Scientist: The target is a core-binding (CB) domain-containing protein from Actinocatenispora sera, possibly just one domain of it: MFRDYAEQWMRGQTFDESTRESVEYRVRKHLYPMLGDRPLSKINPGLIRDWDRSLYDVLSASTRSVVFAHLRAILGAAVDDEKIVKNPCTARSVRQPRH

The starting design is an antibody Fv: VH: DVQLQESGPSLVKPSQTLSLTCSVTGDSISRGWWSWIRKFPGNRLEYMGYVYYTGSAAYNPSLKSRISITRDTSKNQYYLDLNSVTTEDTATYYCANSDLDYWGQGTLVTVSA VL: DIVLTQSPATLSVTPGNSVSLSCRASQSVSNGLHWYQQKSHESPRLLIKYISKLASGIPSRFRGRGRGTRFRLSINSVETEDFGMYFCQQDDEFPITFGGGTKLEIK

A model of the two together, with the target as the first chain:
């Protein structure tokens, strides 16, 4: 599940204490409600677009960009760990908010 | 409906550990995260920290060396331990859900010799 | 930590008049700014979530607005049941923080 991988990924990072707390808070608050119980292989570009839209009324574009960057980093690591073949965050149909 | 209720001693001596229980009904603590907040005399609110359903926790940096938040999913309860208390820890303690829209009634804990 | 500064500390009002309470954040909190009411001997009650969205069961005389670092809670035609403490709260960044509060009292 995405949640299990993301928790492992965060434990393995060399964040300072304040960065760790901020990243963990954002990941748990904003990624897990829609994505946490999905298998990594089932997180496709369509689901990421649905997830991004669900935050539209909750977060500003700048905060959505930070949270999106966390998702992209976690799934990028999943590619490096050979858990998935490619990072769905890089799909053309998944465009990061400009501001 | 979700209900939260704090329980524990109302009086604790300085240097002791303050220990509180939050009992949750109407929802399972095996999902989301669960918070402790306190209100000091003079109406200042301080978020203390949370325990995530996996058992991991995050704490306000102001309390980090003294605080522990744990849970027991089989009892649907979670706990606050605050070590080495002083009179400055006298406050009303609340438990609350992740969105802070359901709160317990609060329990006043006085730290006094 | 994000500091939320509320003003005034105390606001006296005759029922029927309208008031506005201020909350200023030390940095942008995006949309993660919420308002609570706490009456004597009660737990905090969520009034407004995400700057301007009324919580369930909250009368429409309460209105939140703001942007960036500056936020206001308005109460049109204050009723006697409205007196008590009002707190702003941010959850944009951990740790979650609260403002110092505004006491609304009947003049």
């Amino acid at each position: 599940m995405f949640r299990d991988y993301a928790e492992q990924w965060m434990r393995g990072q060399t964040f300072d204490e304040s960065t760790r707390e901020s990243v963990e808070y954002r990941v748990r608050k904003h990624l897990y409600p829609m994505l946490g119980d999905r298998p990594l292989s089932k997180i496709n570009p369509g689901l990421i677009r649905d997830w991004d839209r669900s935050l539209y009324d909750v977060l500003s574009a700048s905060t959505r960009s930070v949270v999106f960057a966390h998702l992209r980093a976690i799934l990028g690591a999943a590619v490096d760990d050979e858990k998935i073949v490619k990072n769905p965050c890089t799909a053309r149909s998944v465009r990061q908010p400009r501001h | 409906d979700v209900q939260l209720q704090e329980s524990g001693p109302s009086l604790v001596k300085p240097s002791q550990t303050l220990s509180l229980t939050c009992s949750v009904t109407g929802d399972s603590i095996s999902r989301g995260w669960w918070s402790w907040i306190r209100k000091f005399p003079g109406n200042r609110l301080e978020y203390m920290g949370y325990v995530y359903y996996t058992g991991s926790a995050a704490y306000n940096p102001s309390l980090k060396s003294r605080i522990s938040i744990t849970r027991d999913t089989s009892k649907n309860q979670y706990y606050l331990d605050l070590n080495s208390v002083t009179t400055e820890d006298t406050a009303t303690y609340y438990c609350a859900n992740s969105d802070l829209d359901y709160w317990g009634q609060g329990t006043l804990v006085t730290v006094s010799a | 930590d994000i500091v939320l500064t509320q003003s005034p500390a105390t606001l006296s009002v005759t029922p029927g008049n309208s008031v506005s309470l201020s909350c200023r954040a030390s940095q942008s909190v995006s949309n993660g700014l919420h308002w609570y009411q706490q009456k004597s001997h009660e737990s905090p009650r969520l009034l407004i979530k995400y700057i301007s969205k009324l919580a369930s069961g909250i009368p429409s005389r309460f209105r939140g607005r703001g942007r960036g670092t500056r936020f206001r809670l308005s109460i049109n035609s204050v009723e006697t049941e409205d007196f008590g403490m009002y707190f702003c709260q941010q959850d944009d960044e951990f740790p979650i923080t609260f403002g110092g509060g505004t006491k609304l009292e009947i003049k």

How does it sit?

Colleague: None of these binders has been made or tested, so structures and binding effects alike are predictions. Numbering runs sequentially along each chain, without an antibody scheme.

Heavy-chain W33 lies against the target's helical residues Y25, R28 and K29. In CDR-H2, heavy-chain Y50 and S56 hydrogen-bond to target R28, while Y52 and Y53 reach target R3. Light-chain F94 and D91 meet target Y25, and D91 forms a salt bridge with target K29. At a neighbouring patch, light-chain N31 and Y50 touch target V58, and light-chain S30 hydrogen-bonds to target S60 and T63. Each mutant is compared with the template, the best design so far.

Scientist: Explain what heavy-chain Y52Q + light-chain S30D + light-chain D92L does to binding.

Colleague: It enhances predicted binding and becomes the template. Heavy-chain Q52 trades a hydrogen bond to target R3 for one to E7, though heavy-chain S56 loses its bond to target R28. Light-chain D30 keeps the bonds to target S60 and T63 and adds the S60 backbone, plausibly because a carboxylate readily accepts hydrogen bonds. Light-chain L92 only grazes the target. No single substitution can take the credit.

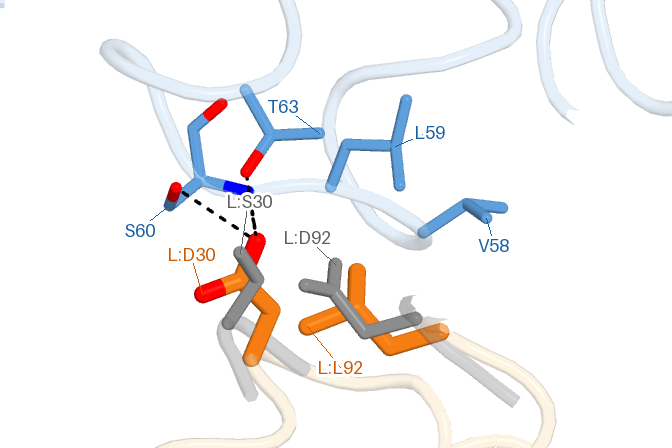
Light-chain S30D and D92L near target V58, L59, S60 and T63, with old side chains gray, new ones orange and target residues blue. Dashes in these pictures mark polar contacts in a single prediction; the discussion ignores those that don't recur across predictions.

Scientist: Does light-chain N31Y strengthen the hold on the target?

Colleague: No, predicted binding stays roughly where it was, so the template stands. This CDR-L1 position already touches target D57 and V58. The ring also reaches L59, but that extra contact apparently brings no net gain.

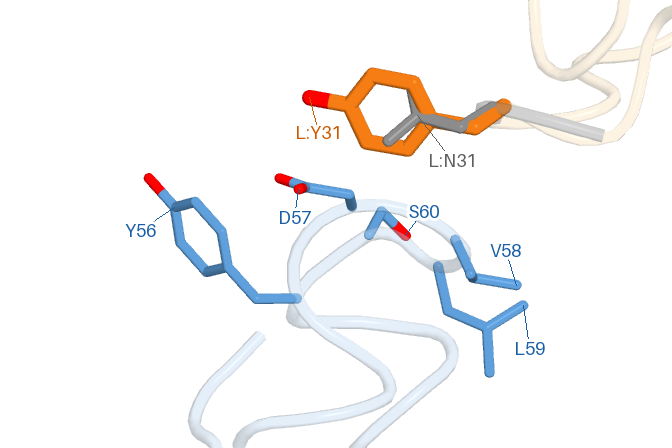
Light-chain N31Y beside target residues Y56 through S60.

Scientist: Say whether light-chain F94V raises binding.

Colleague: It doesn't; it lowers predicted binding. Valine still touches target Y25 and adds E21, and salt bridges appear from heavy-chain K64 and D99 to target E21 and K29. More contacts need not mean a better fit: a small branched side chain probably replaces an aromatic ring poorly against Y25.

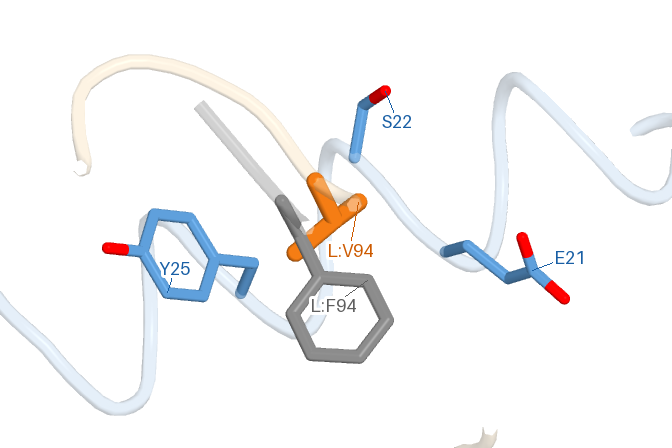
Light-chain F94V with target E21, S22 and Y25.

Scientist: Does the heavy-chain Y50I + Y59K mutant enhance binding?

Colleague: No, it sharply reduces predicted binding, and the mutant cannot be placed reliably on the target. In the template, heavy-chain Y50 rests against target R28 and hydrogen-bonds to it, while heavy-chain Y59 only brushes target E21. Losing the ring and hydroxyl at 50 is the likelier cause, but the pair isn't separated.

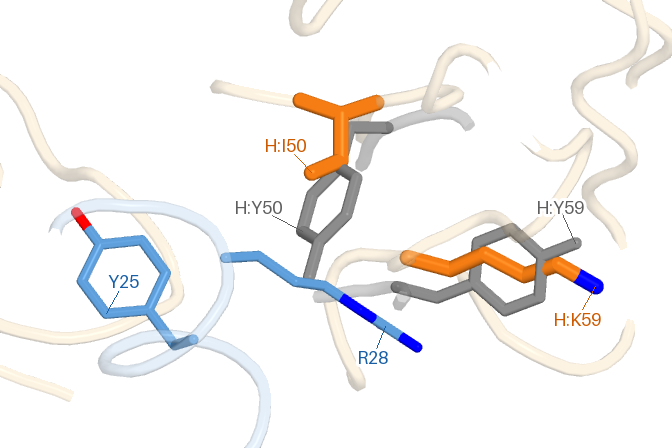
Heavy-chain Y50I and Y59K with target Y25 and R28.

Scientist: Could heavy-chain W33N give a tighter hold?

Colleague: No, a looser hold is predicted. The CDR-H1 tryptophan spans target Y25, R28 and K29, whereas asparagine scarcely reaches R28. New hydrogen bonds elsewhere don't compensate. A broad ring seems well suited to covering the tyrosine and the long stems of those basic residues.

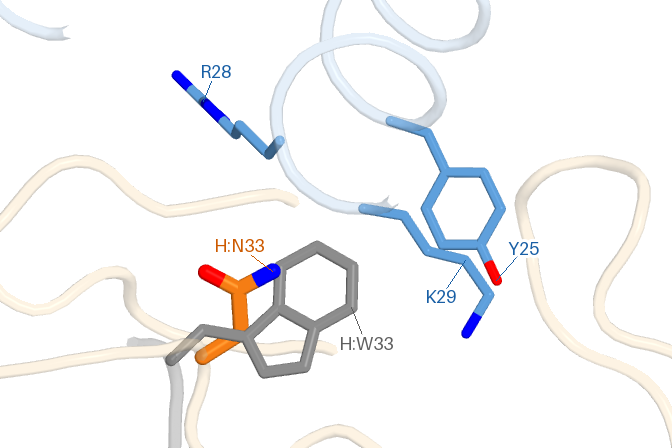
Heavy-chain W33N facing target Y25, R28 and K29.

Scientist: What does light-chain D30H + N31W do to binding?

Colleague: It severely impairs predicted binding, leaving no trustworthy pose. The substitutions remove the carboxylate that bonds to target S60 and T63 and put a large ring where asparagine met target D57 and V58. Tyrosine was tolerated at 31, so I suspect the lost aspartate or the combined bulk.

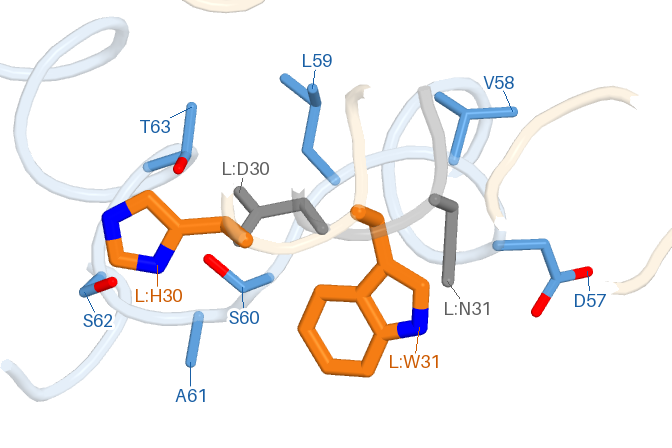
Light-chain D30H and N31W alongside target residues D57 through T63.

Scientist: Does light-chain D91L + L92Y strengthen the hold?

Colleague: No, modelled binding gets weaker. In CDR-L3, L91 keeps the backbone hydrogen bond to target Y25 and still touches target K29, but cannot form the salt bridge. Position 92 stays marginal as tyrosine. The missing charge pair is a plausible explanation, though it isn't isolated.

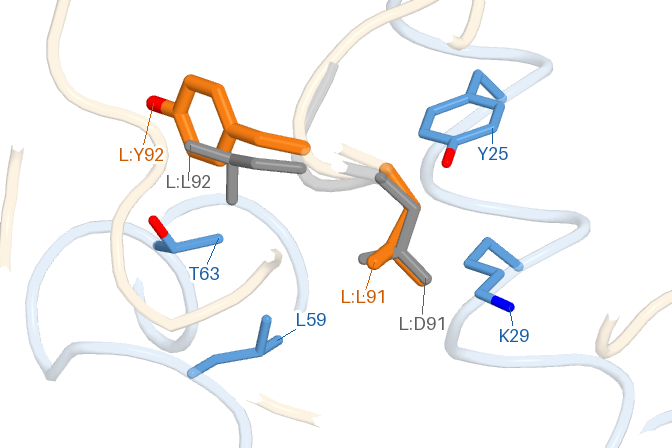
Light-chain D91L and L92Y with target Y25, K29, L59 and T63.

Scientist: Say whether heavy-chain A58Q raises binding.

Colleague: It does in the prediction, and this becomes the template. Alanine makes no lasting contact, while glutamine reaches from CDR-H2 to hydrogen-bond with the backbone of target E21. Heavy-chain S56 also gains a bond to target E7. A longer polar side chain appears to bridge an unused gap.

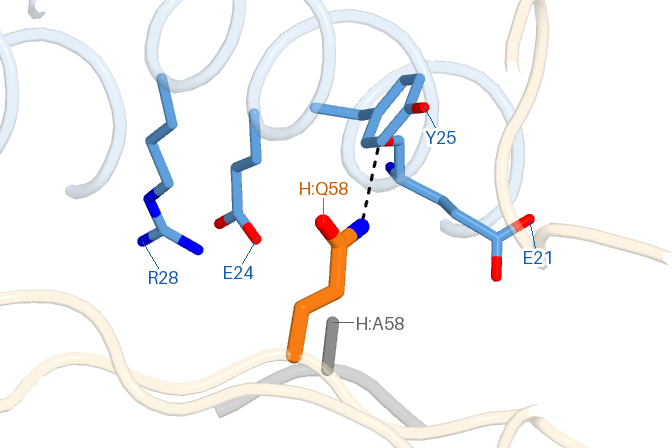
Heavy-chain A58Q near target E21, E24, Y25 and R28.

Scientist: Does the heavy-chain A57Y + light-chain G32T mutant enhance binding?

Colleague: Yes, it enhances predicted binding, and both substitutions are carried forward. Heavy-chain 57 goes from grazing target R28 to bonding with it through its own backbone, which may reflect loop positioning more than ring chemistry. Light-chain T32 meets target V58, where glycine had no steady contact. Light-chain N31 also gains a backbone-to-backbone bond with V58, and heavy-chain Q52 and Q58 pick up target R3 and Y25, respectively. Either substitution could be responsible.

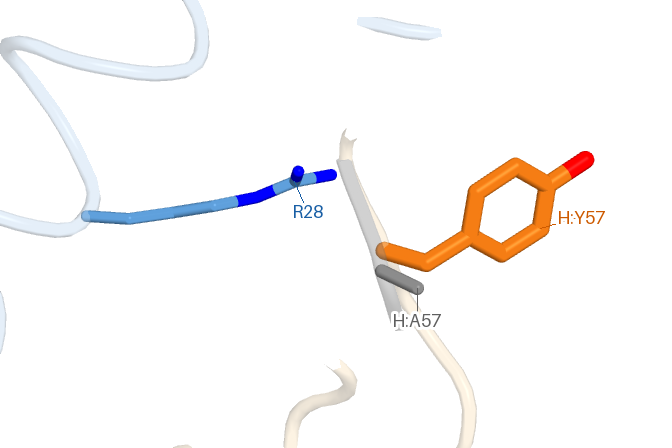
Heavy-chain A57Y beside target R28.

Scientist: Could heavy-chain Q52M + light-chain A55E give a tighter hold?

Colleague: Yes, a tighter hold is predicted, making this the template. Methionine gives up glutamine's hydrogen bonds to target R3 and E7 but stays against target R28 and Y32, where a flexible nonpolar chain may fit well. Light-chain 55 has no steady contact before or after, and light-chain N31 now touches target D57. These contacts don't clearly explain the gain.

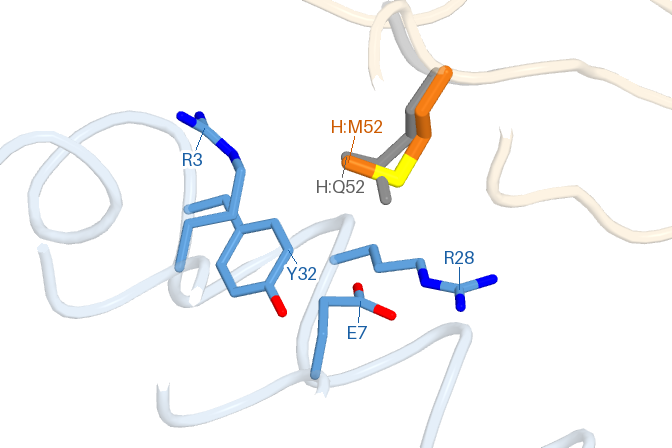
Heavy-chain Q52M among target R3, E7, R28 and Y32.

Scientist: Explain what heavy-chain T54S + light-chain L54R does.

Colleague: It leaves predicted binding essentially unchanged, and neither is kept. Heavy-chain 54 loses a glancing contact with target R3, and light-chain 54, in CDR-L2, engages the target as neither leucine nor arginine.

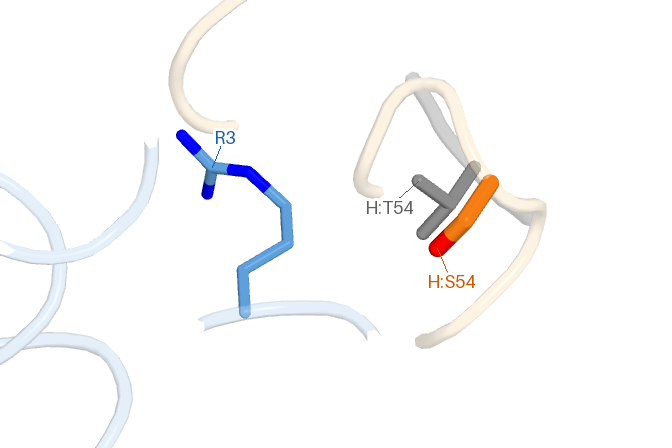
Heavy-chain T54S near target R3.

Scientist: Does heavy-chain S56K + heavy-chain Q58A + light-chain D30K strengthen the hold?

Colleague: No, computed binding gets weaker. Heavy-chain K56 touches target E7 without serine's hydrogen bond and brings a positive charge near target R11. Heavy-chain A58 gives up target E21 and Y25, undoing an earlier gain. Light-chain K30 lies against target S62, T63 and V66, without aspartate's bonds to S60 and T63. Each could contribute.

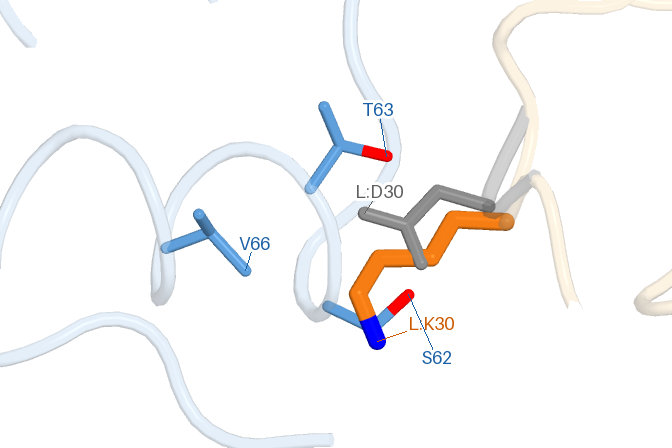
Light-chain D30K with target S62, T63 and V66, the old binder overlaid on the new pose.

Scientist: Say whether light-chain L54R alone raises binding.

Colleague: It doesn't; predicted binding is flat, and the template stays. Neither side chain makes steady contact, so the added charge presumably finds no partner on the target.

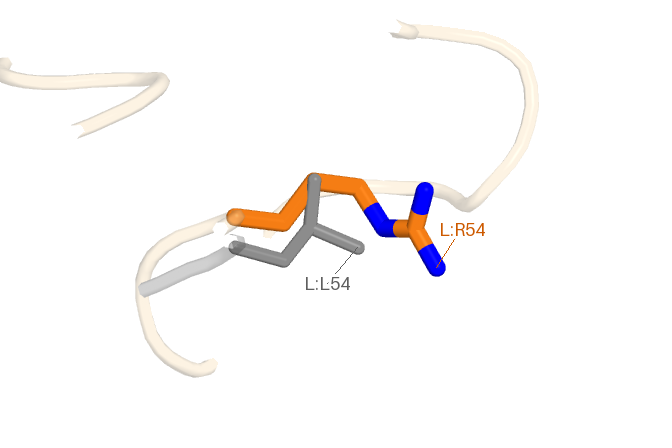
Light-chain L54R, with no target residue close enough to be drawn.

Scientist: Does heavy-chain T54S by itself enhance binding?

Colleague: No, predicted binding is about the same, so it isn't adopted. Dropping the methyl group removes only a faint touch on target R3. Together, the single mutants suggest that the earlier pair hid no opposing effects.

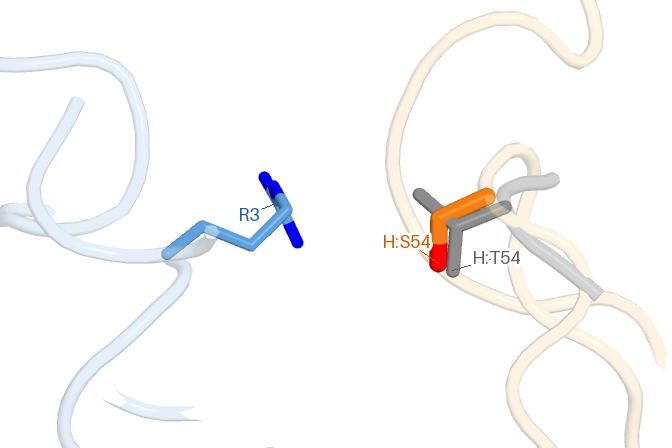
Heavy-chain T54S with target R3.

Scientist: Could heavy-chain Y53S + light-chain L92S give a tighter hold?

Colleague: No, the expected hold is looser. Heavy-chain Y53 lies along target R3 and hydrogen-bonds to it, and serine does neither. Light-chain S92 keeps only a trace of contact with target Y25. Light-chain D30 also loses target L59 and the S60 backbone, and heavy-chain K64 loses a salt bridge to target E17. The missing ring may matter, but so may these wider shifts.

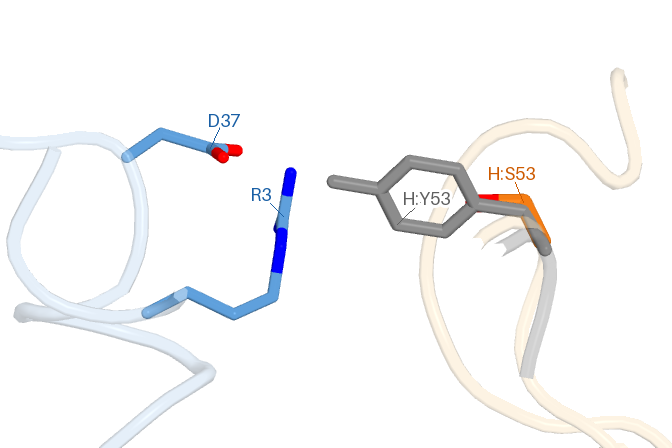
Heavy-chain Y53S with target R3 and D37.

Scientist: What does heavy-chain Y53F + light-chain K53R do to binding?

Colleague: It leaves predicted binding much as it was, and the template holds. Phenylalanine stays against target R3 without the hydrogen bond, while light-chain 53 skims target D57 with either basic residue. Set beside the serine mutant, this suggests the ring matters more than its hydroxyl, though both mutants carry a second substitution.

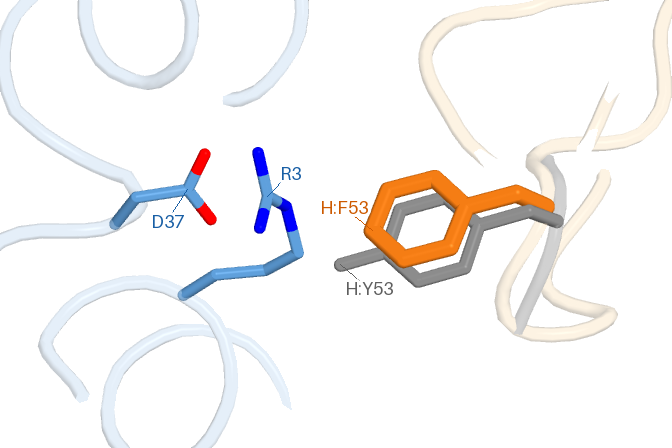
Heavy-chain Y53F with target R3 and D37.

Scientist: Does light-chain N31R + F94L strengthen the hold?

Colleague: No, predicted binding gets weaker. Light-chain R31 still touches target V58 but loses the hydrogen bonds to the D57 and V58 backbone, and forms no salt bridge with D57. Light-chain L94 retains target Y25 but not E21. Heavy-chain Y57 and light-chain T32 lose their contacts too. The result fits the cost of removing the ring in F94V, although arginine may share the blame.

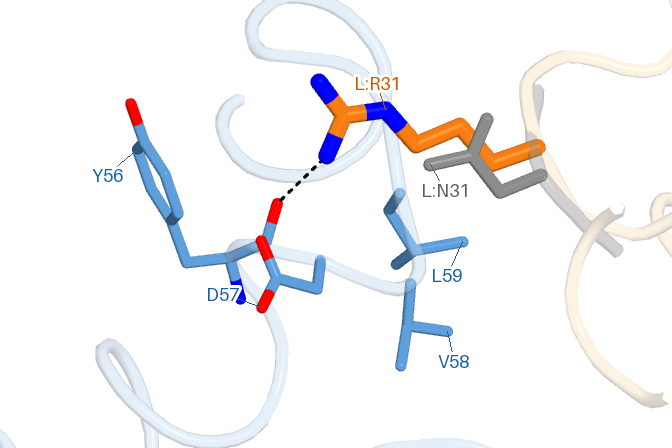
Light-chain N31R beside target Y56, D57, V58 and L59.

Scientist: Which design comes out best overall?

Colleague: The template carrying heavy-chain Y52M + A57Y + A58Q and light-chain S30D + G32T + A55E + D92L. It has a confidently modelled interface and is predicted to bind far better than the starting design.

Its sequence is: VH: DVQLQESGPSLVKPSQTLSLTCSVTGDSISRGWWSWIRKFPGNRLEYMGYVMYTGSYQYNPSLKSRISITRDTSKNQYYLDLNSVTTEDTATYYCANSDLDYWGQGTLVTVSA VL: DIVLTQSPATLSVTPGNSVSLSCRASQSVDNTLHWYQQKSHESPRLLIKYISKLESGIPSRFRGRGRGTRFRLSINSVETEDFGMYFCQQDLEFPITFGGGTKLEIK

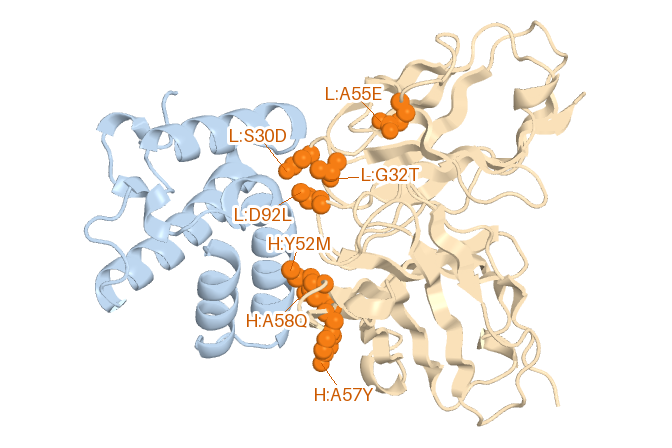
The final complex, with the target pale blue, the binder pale orange and side chains that differ from the start as orange spheres.

Scientist: So what does this target want from a binder?

Colleague: The predictions favor aromatic rings against the target helix bearing Y25, R28 and K29. Heavy-chain W33 and light-chain F94 have the clearest support, with heavy-chain Y50 also likely important. They favor glutamine at heavy-chain 58 to reach the target's E21 backbone and, less certainly, a ring at heavy-chain 53 against target R3. The best design also has methionine at heavy-chain 52 against target R28 and Y32, and a backbone bond from heavy-chain Y57 to R28.

Aspartate appears to suit light-chain 91, opposite target K29, and light-chain 30, beside target S60 and T63. Modestly sized light-chain N31 and T32 fit around target V58.

The predictions argue against replacing the central rings with smaller side chains or giving up those aspartates, and tentatively against lysine at heavy-chain 56, near target R11. Substitutions at the fringe, such as position 54 of either chain, are expected to offer little.